# Tuning a minibinder against an Ig-like domain of striated muscle-specific kinase

The target is an Ig-like domain from mouse striated muscle-specific serine/threonine-protein kinase.

Target sequence: PRFESIMEDVEVGPGETARFAVVVEGKPLPDIMWYKDEVLLAESNHVSFVYEENECSLVLLSAGSQDGGVYTCTARNLAGEVSCKAELS

The binder is a 65-residue minibinder with three helices, and it starts as: GPPSLREQVIEIWRYLQREAAGDDPEIRRLVERYAERLRRREDERGQLRLALYVYFKVKEYRRRQ

A model of the two together, with the target as the first chain:
């Protein structure tokens, strides 16, 4: 798979909602995995994975200082795997 | 504690309705385009995902003004 668009660093104020977004291409359609500081993320009341139209997004609702760090998006299918990283500050 | 999925959907939807009631027809059109899809989704997680998508589309639009 390949990234058509990679995510960029994000700055948000306290309590604001943060978003990282990518556009991924590939056949078969790749699986998306999200990491914070190399730890796999799961959806919660704080973390949402939003896949609409051609965009894959990680959304952090009401971001706080503990959300700061390096986020990784990994796209994987049978043909291979690619990743990109961006920082939340 | 942190807000429930339902509370977050309600908060985001109220924000979007206020934006749609304003003077910008492009924002109204954007919110209305997805309103029926949001109303038809029965699960709170799916509703939140769609609400967040629309929220960021509105924010992107305003940033480009």
């Amino acid at each position: 798979p390949r990234f058509e668009s990679i995510m960029e660093d994000v700055e948000v104020g306290p309590g604001e909602t943060a978003r990282f977004a990518v556009v991924v291409e590939g056949k078969p359609l790749p699986d998306i995995m999200w990491y914070k500081d190399e730890v796999l993320l799961a959806e919660s009341n704080h973390v949402s994975f939003v896949y609409e139209e051609n965009e894959c997004s990680l959304v952090l609702l009401s971001a706080g200082s503990q959300d700061g760090g390096v986020y990784t998006c990994t796209a994987r299918n049978l043909a291979g795997e690619v990743s990109c990283k961006a920082e939340l500050s | 504690g942190p807000p429930s999925l339902r509370e977050q959907v309600i908060e985001i939807w109220r924000y979007l309705q206020r934006e749609a009631a304003g003077d910008d027809p492009e924002i109204r059109r954007l919110v209305e385009r997805y309103a029926e899809r949001l109303r038809r989704r029965e699960d709170e997680r799916g509703q939140l995902r769609l609400a967040l998508y629309v929220y960021f589309k509105v924010k992107e639009y305003r940033r480009r003004q």

The site lies across the target's strands and adjoining loops. Target residues V50, V59 and L61 form a hydrophobic patch, accompanied by acidic E43, E52, E53 and E55, polar T17, S44 and N45, and basic R19. The binder meets this surface mainly with helix 3. All structures and changes in binding described here are a computer model's predictions, not experimental observations.

## Mutant 1: L48F + Y55H

Both swaps sit in binder helix 3, where L48 only grazes target S48 and L61, and Y55 has no lasting contact. Predicted affinity falls relative to the starting design.

Binder F48 rests against target L61, and new contacts form with target E53 and E55, but binder L5 and Q8 lose their hold on the target. The larger ring may tilt helix 1 away, though H55 could also contribute.

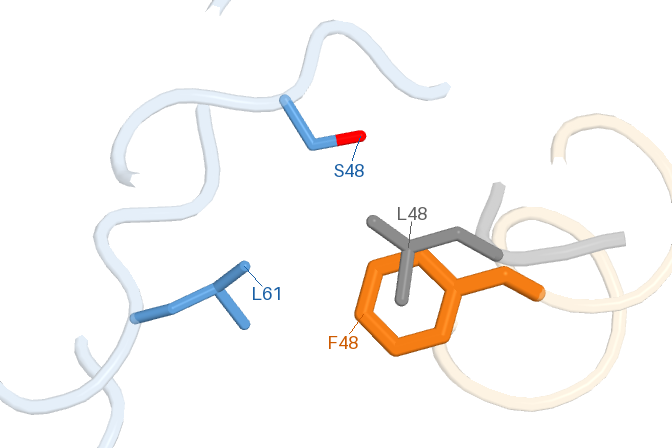
Binder L48F beside target S48 and L61, with the old side chain in gray, the new one in orange and target residues in blue. Throughout, dashed lines are the polar contacts of just the one model drawn; the description keeps to bonds found in a majority of the models.

## Mutant 2: Y34T + R49D

Binder Y34, in helix 2, hydrogen-bonds to target E53. Binder R49, in helix 3, forms a salt bridge with target E43, bonds to the backbone of target F49 and leans on target V50. With these swaps, predicted affinity falls.

Binder T34 makes no stable contact. Binder D49 still touches target V50, but loses both polar links and puts a negative charge near target E43. That repulsion probably adds to the cost.

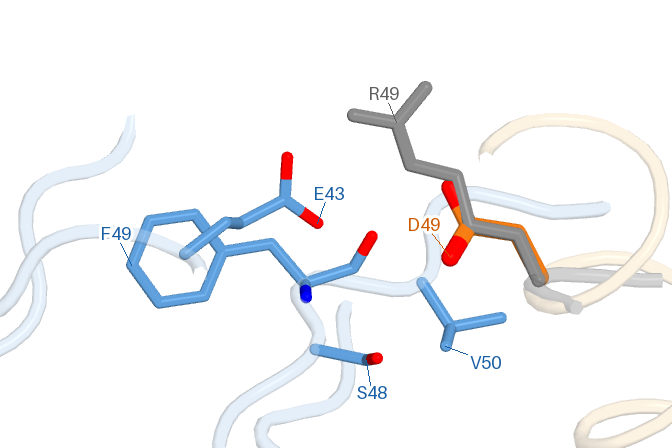
Binder R49D with target E43, S48, F49 and V50.

## Mutant 3: R45K + Y53R

In helix 3, binder R45 lies against target E43 and hydrogen-bonds to target S48 and the S44 backbone, while binder Y53 covers target V50, E52 and E53. Predicted affinity falls sharply.

No reliable bound arrangement emerges, so contacts cannot explain the loss. Lysine has fewer hydrogen-bond donors than arginine, and arginine lacks tyrosine's ring, suggesting that positive charge alone is insufficient near these acids.

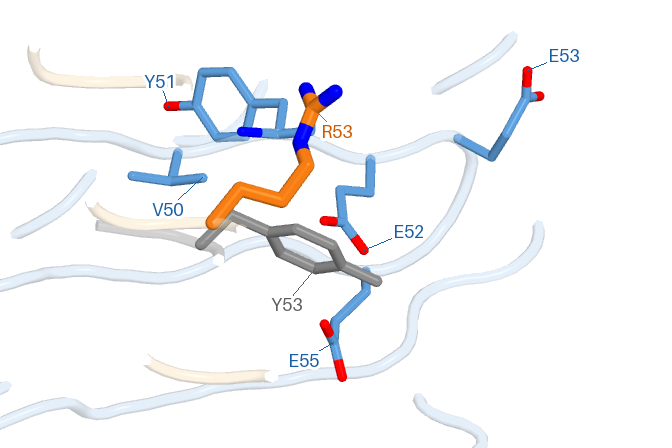
Binder Y53R with target V50, E52, E53 and E55.

## Mutant 4: L48M + L50F

These helix 3 leucines make only glancing contacts, binder L48 with target S48 and L61, and binder L50 with target E52. The result is a fall in predicted affinity.

Binder M48 now presses on target L61 and binder F50 on target E52, while binder Y53 gains a hydrogen bond to target E53. These added contacts leave the decline unexplained.

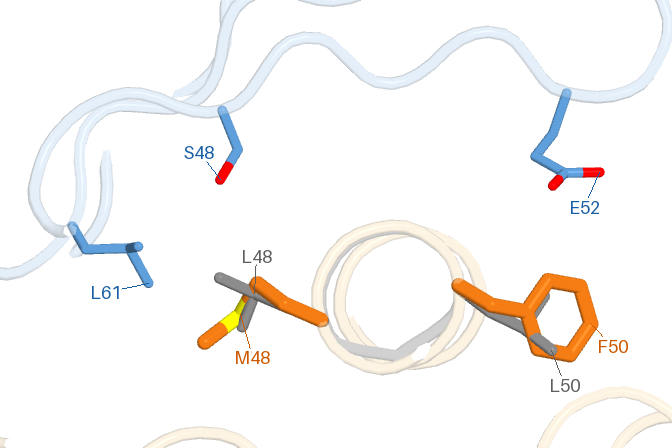
Binder L48M + L50F with target S48, E52 and L61.

## Mutant 5: R45H + L48Y

Histidine replaces binder R45, which engages target E43, S44 and S48, and tyrosine replaces binder L48, which skims target S48 and L61. Predicted affinity falls steeply.

The binder cannot be placed with confidence. Histidine is shorter than arginine and mostly neutral, so it may miss the old partners, while tyrosine may crowd the interface.

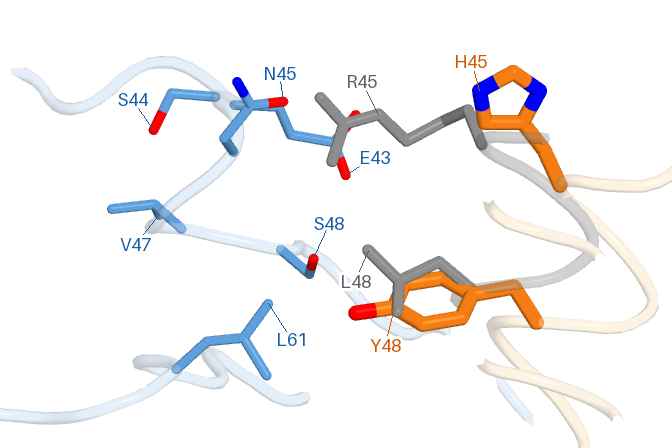
Binder R45H + L48Y with target E43, S44, S48 and L61.

## Mutant 6: Q8F + R45Q

Binder Q8, in helix 1, hydrogen-bonds to the backbone of target N45 and touches target L61. Binder R45 reaches target E43, S44 and S48. Replacing both makes predicted affinity fall.

Binder F8 lies against target L61 and S62 but cannot supply the hydrogen bond, and binder Q45 has no persistent contact. The new packing apparently fails to repay the lost polar links.

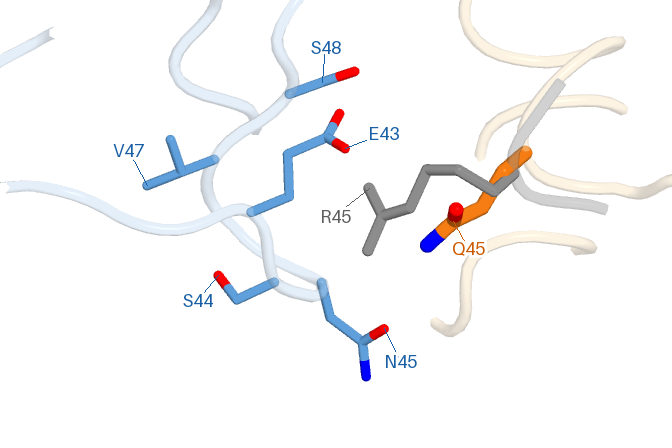
Binder R45Q with target E43, S44 and S48.

## Mutant 7: Q8H + Y61H

Histidines replace binder Q8, the partner of target N45 and L61, and binder Y61, a helix 3 residue with no regular contact. Predicted affinity rises, and both swaps carry forward into the best design so far.

Binder H8 keeps both of glutamine's contacts, as suits a ring that can pack and hydrogen-bond, while binder R45 loses its bond to target S48. The contacts do not explain the gain, and either swap could be responsible.

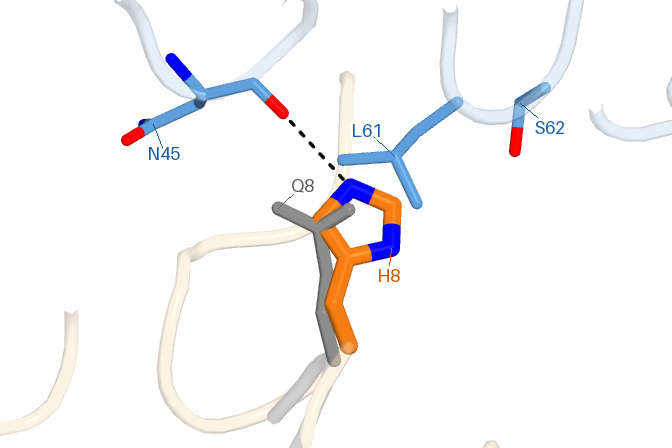
Binder Q8H with target N45, L61 and S62.

## Mutant 8: L5Y + R37K

Binder L5, in helix 1, touches target N45, and binder R37, in helix 2, forms a salt bridge with target E52. Against the best design so far, predicted affinity falls a long way.

Binder Y5 spreads over target S44 and N45, but binder R45 loses its bond to the target S44 backbone, and binder K37 does not keep the salt bridge. Crowding at the loop and lysine's shorter reach are both plausible causes.

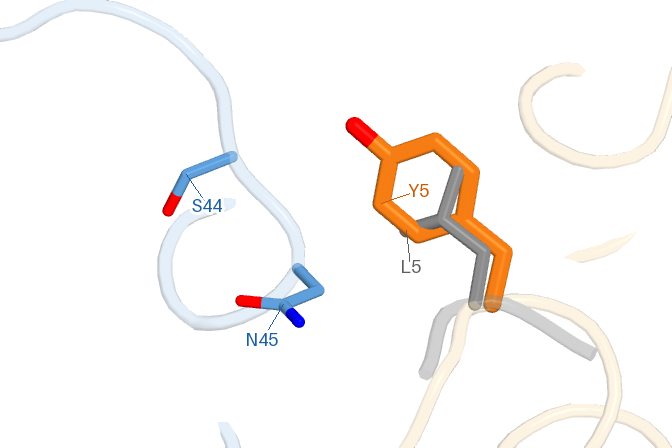
Binder L5Y with target S44 and N45.

## Mutant 9: R49K + F56W

Binder R49 holds target E43, F49 and V50. Farther along helix 3, binder F56 nestles against target T17, R19 and V59. There is a large fall in predicted affinity.

Binder K49 preserves arginine's contacts, whereas binder W56 touches only target R19. Binder H8 also loses its bond to target N45, and binder R45 its salt bridge to target E43. Tryptophan may fit poorly and shift the binder, although its effect is not separated from lysine's.

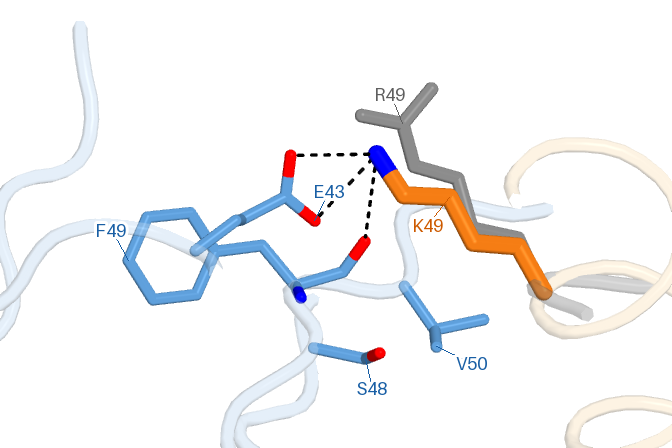
Binder R49K with target E43, S48, F49 and V50.

## Mutant 10: Y34H + R45A

In the best design so far, binder Y34 just brushes target E53, while binder R45 pairs with target E43 and bonds to the target S44 backbone. Predicted affinity falls with this pair.

Neither new side chain keeps in touch with the target. Alanine has no charge or side-chain donors, so the lost arginine contacts are a likely cause.

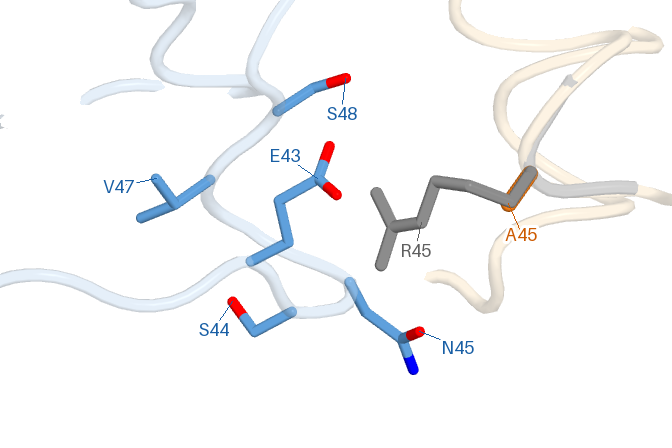
Binder R45A with target E43, S44 and S48.

## Mutant 11: I12H + Y53F

Binder I12, in helix 1, scarcely reaches target L61, and binder Y53 lies along target E52 and E53. Predicted affinity rises sharply, and both swaps join the best design so far.

Binder H12 forms a hydrogen bond with target T17. Binder F53 keeps the ring's packing without the hydroxyl, and binder K57 gains a salt bridge to target E53. The new polar links may account for the gain, but neither swap is tested alone.

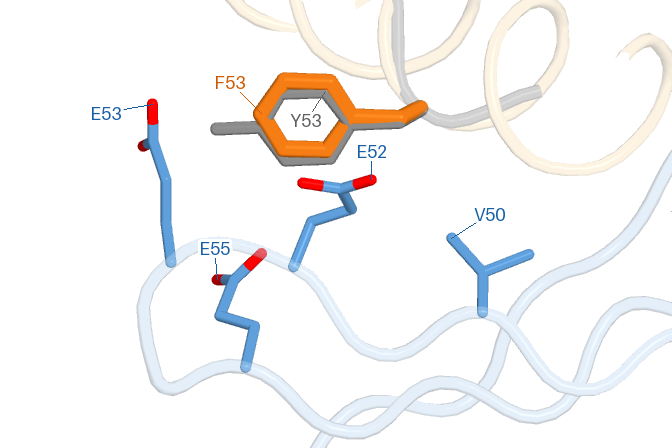
Binder Y53F with target V50, E52, E53 and E55.

## Mutant 12: L16A + E60D

Binder L16, in helix 1, has no sustained target contact, and binder E60, in helix 3, only grazes target R19. With both shortened, predicted affinity rises, making this the best design so far.

Binder A16 stays off the target, while binder D60 forms a salt bridge with target R19. Binder H12 settles against target T17 and binder Y34 engages target E52, though binder K57 loses its bridge to target E53. Aspartate may position its charge better, and alanine may let the helices adjust.

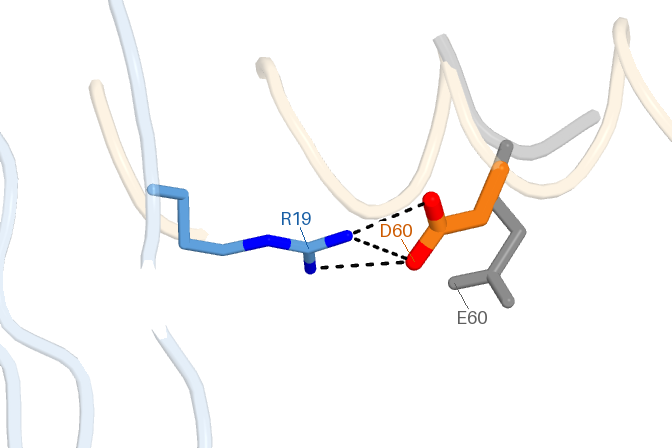
Binder E60D with target R19.

## Mutant 13: R45K + L52P

Binder R45 now touches target E43 and bonds to the backbone of target S44 and V47. Binder L52, midway along helix 3, covers target V50, V59 and L61. Predicted affinity falls heavily.

The model finds no dependable pose. Proline probably disrupts the helix over the hydrophobic patch, though lysine may share the blame, since R45K also appears in the poorly placed mutant 3.

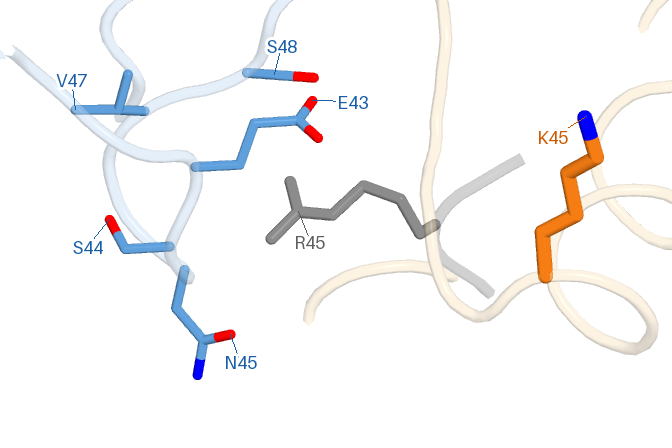
Binder R45K, with the mutant overlaid on the earlier design's pose, beside target E43, S44 and V47.

## Mutant 14: H12Y + F53Y

Binder H12 touches and hydrogen-bonds to target T17, and binder F53 rests on target E52 and E53. When both become tyrosine, predicted affinity falls.

Both positions keep their partners, with binder Y12 adding target L61 and binder Y53 adding target V50. However, binder R45 loses its bond to target V47, and binder Y55 leaves target T17. The larger side chains may unsettle the fit. As in mutant 11, the two positions change together, so their effects remain entangled.

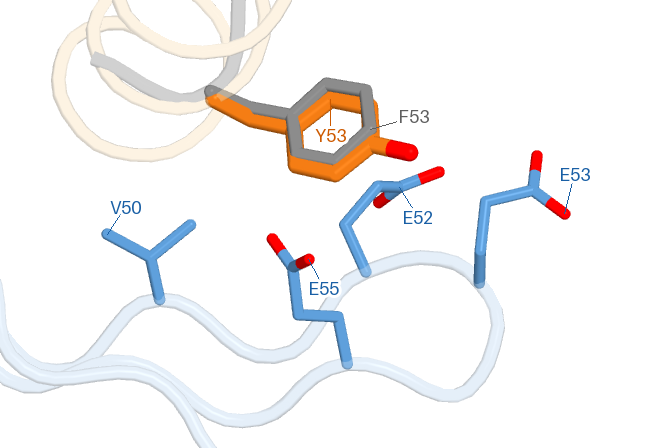
Binder F53Y with target V50, E52, E53 and E55.

## Mutant 15: L52Y + D60Y

Tyrosines replace binder L52, on the target's hydrophobic patch, and binder D60, the charge partner of target R19. Predicted affinity falls by a wide margin.

There is no trustworthy complex to inspect. Tyrosine may be too bulky and polar for leucine's place, and it cannot reproduce aspartate's salt bridge.

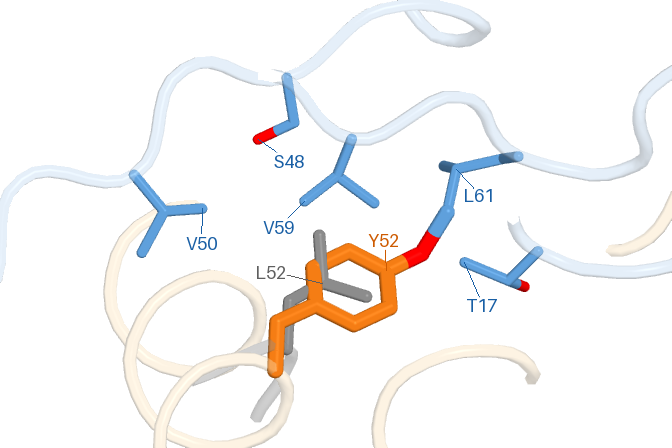
Binder L52Y with target T17, V50, V59 and L61.

## Mutant 16: L52M + F56A

Binder L52 contacts target V50, V59 and L61, and one turn away, binder F56 contacts target T17, R19 and V59. These swaps bring a steep fall in predicted affinity.

Binder M52 trades target V50 for T17, binder A56 retains only target R19, and binder H12 stops packing against target T17. Removing the ring probably leaves a gap that methionine cannot fill.

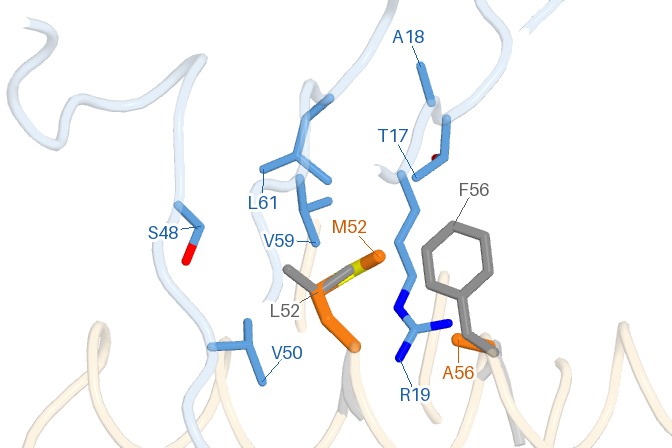
Binder L52M + F56A with target T17, R19, V50, V59 and L61.

## What this target wants from a binder

The best design overall is mutant 12, carrying Q8H + I12H + L16A + Y53F + E60D + Y61H. Its predicted affinity is far above the starting design's, and its interface is modelled with confidence.

Final sequence: GPPSLREHVIEHWRYAQREAAGDDPEIRRLVERYAERLRRREDERGQLRLALFVYFKVKDHRRRQ

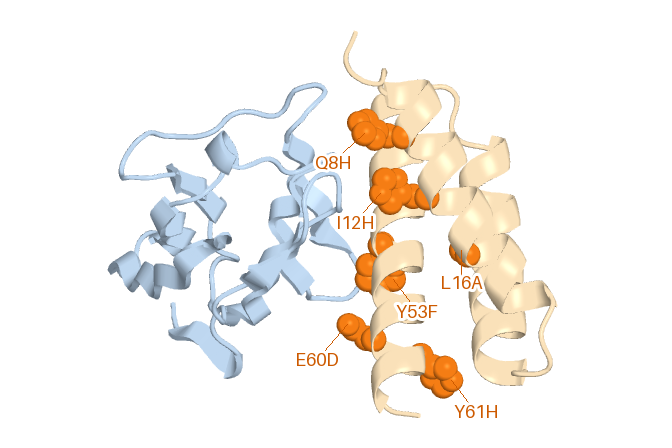
The final complex, with the target in pale blue, the binder in pale orange and side chains that differ from the start as orange spheres.

The predictions favor a closely fitted hydrophobic face on binder helix 3: leucine at 52 over target V50, V59 and L61, phenylalanine at 56 against target T17, R19 and V59, and phenylalanine at 53 along target E52 and E53.

Around that face, they favor arginines at binder positions 45 and 49, which reach target E43 and the nearby backbone, along with binder R37 and Y34 facing target E52, and binder D60 facing target R19. On helix 1, the favored design has H8 against target L61 and H12 bonded to target T17.

The predictions argue against replacing binder R45, putting an acid near target E43, or disturbing binder L52 and F56. Extra bulk at binder position 48 appears only in mutants with lower predicted affinity, even when it adds contacts. Because every mutant pairs two swaps, these preferences for individual positions remain inferences.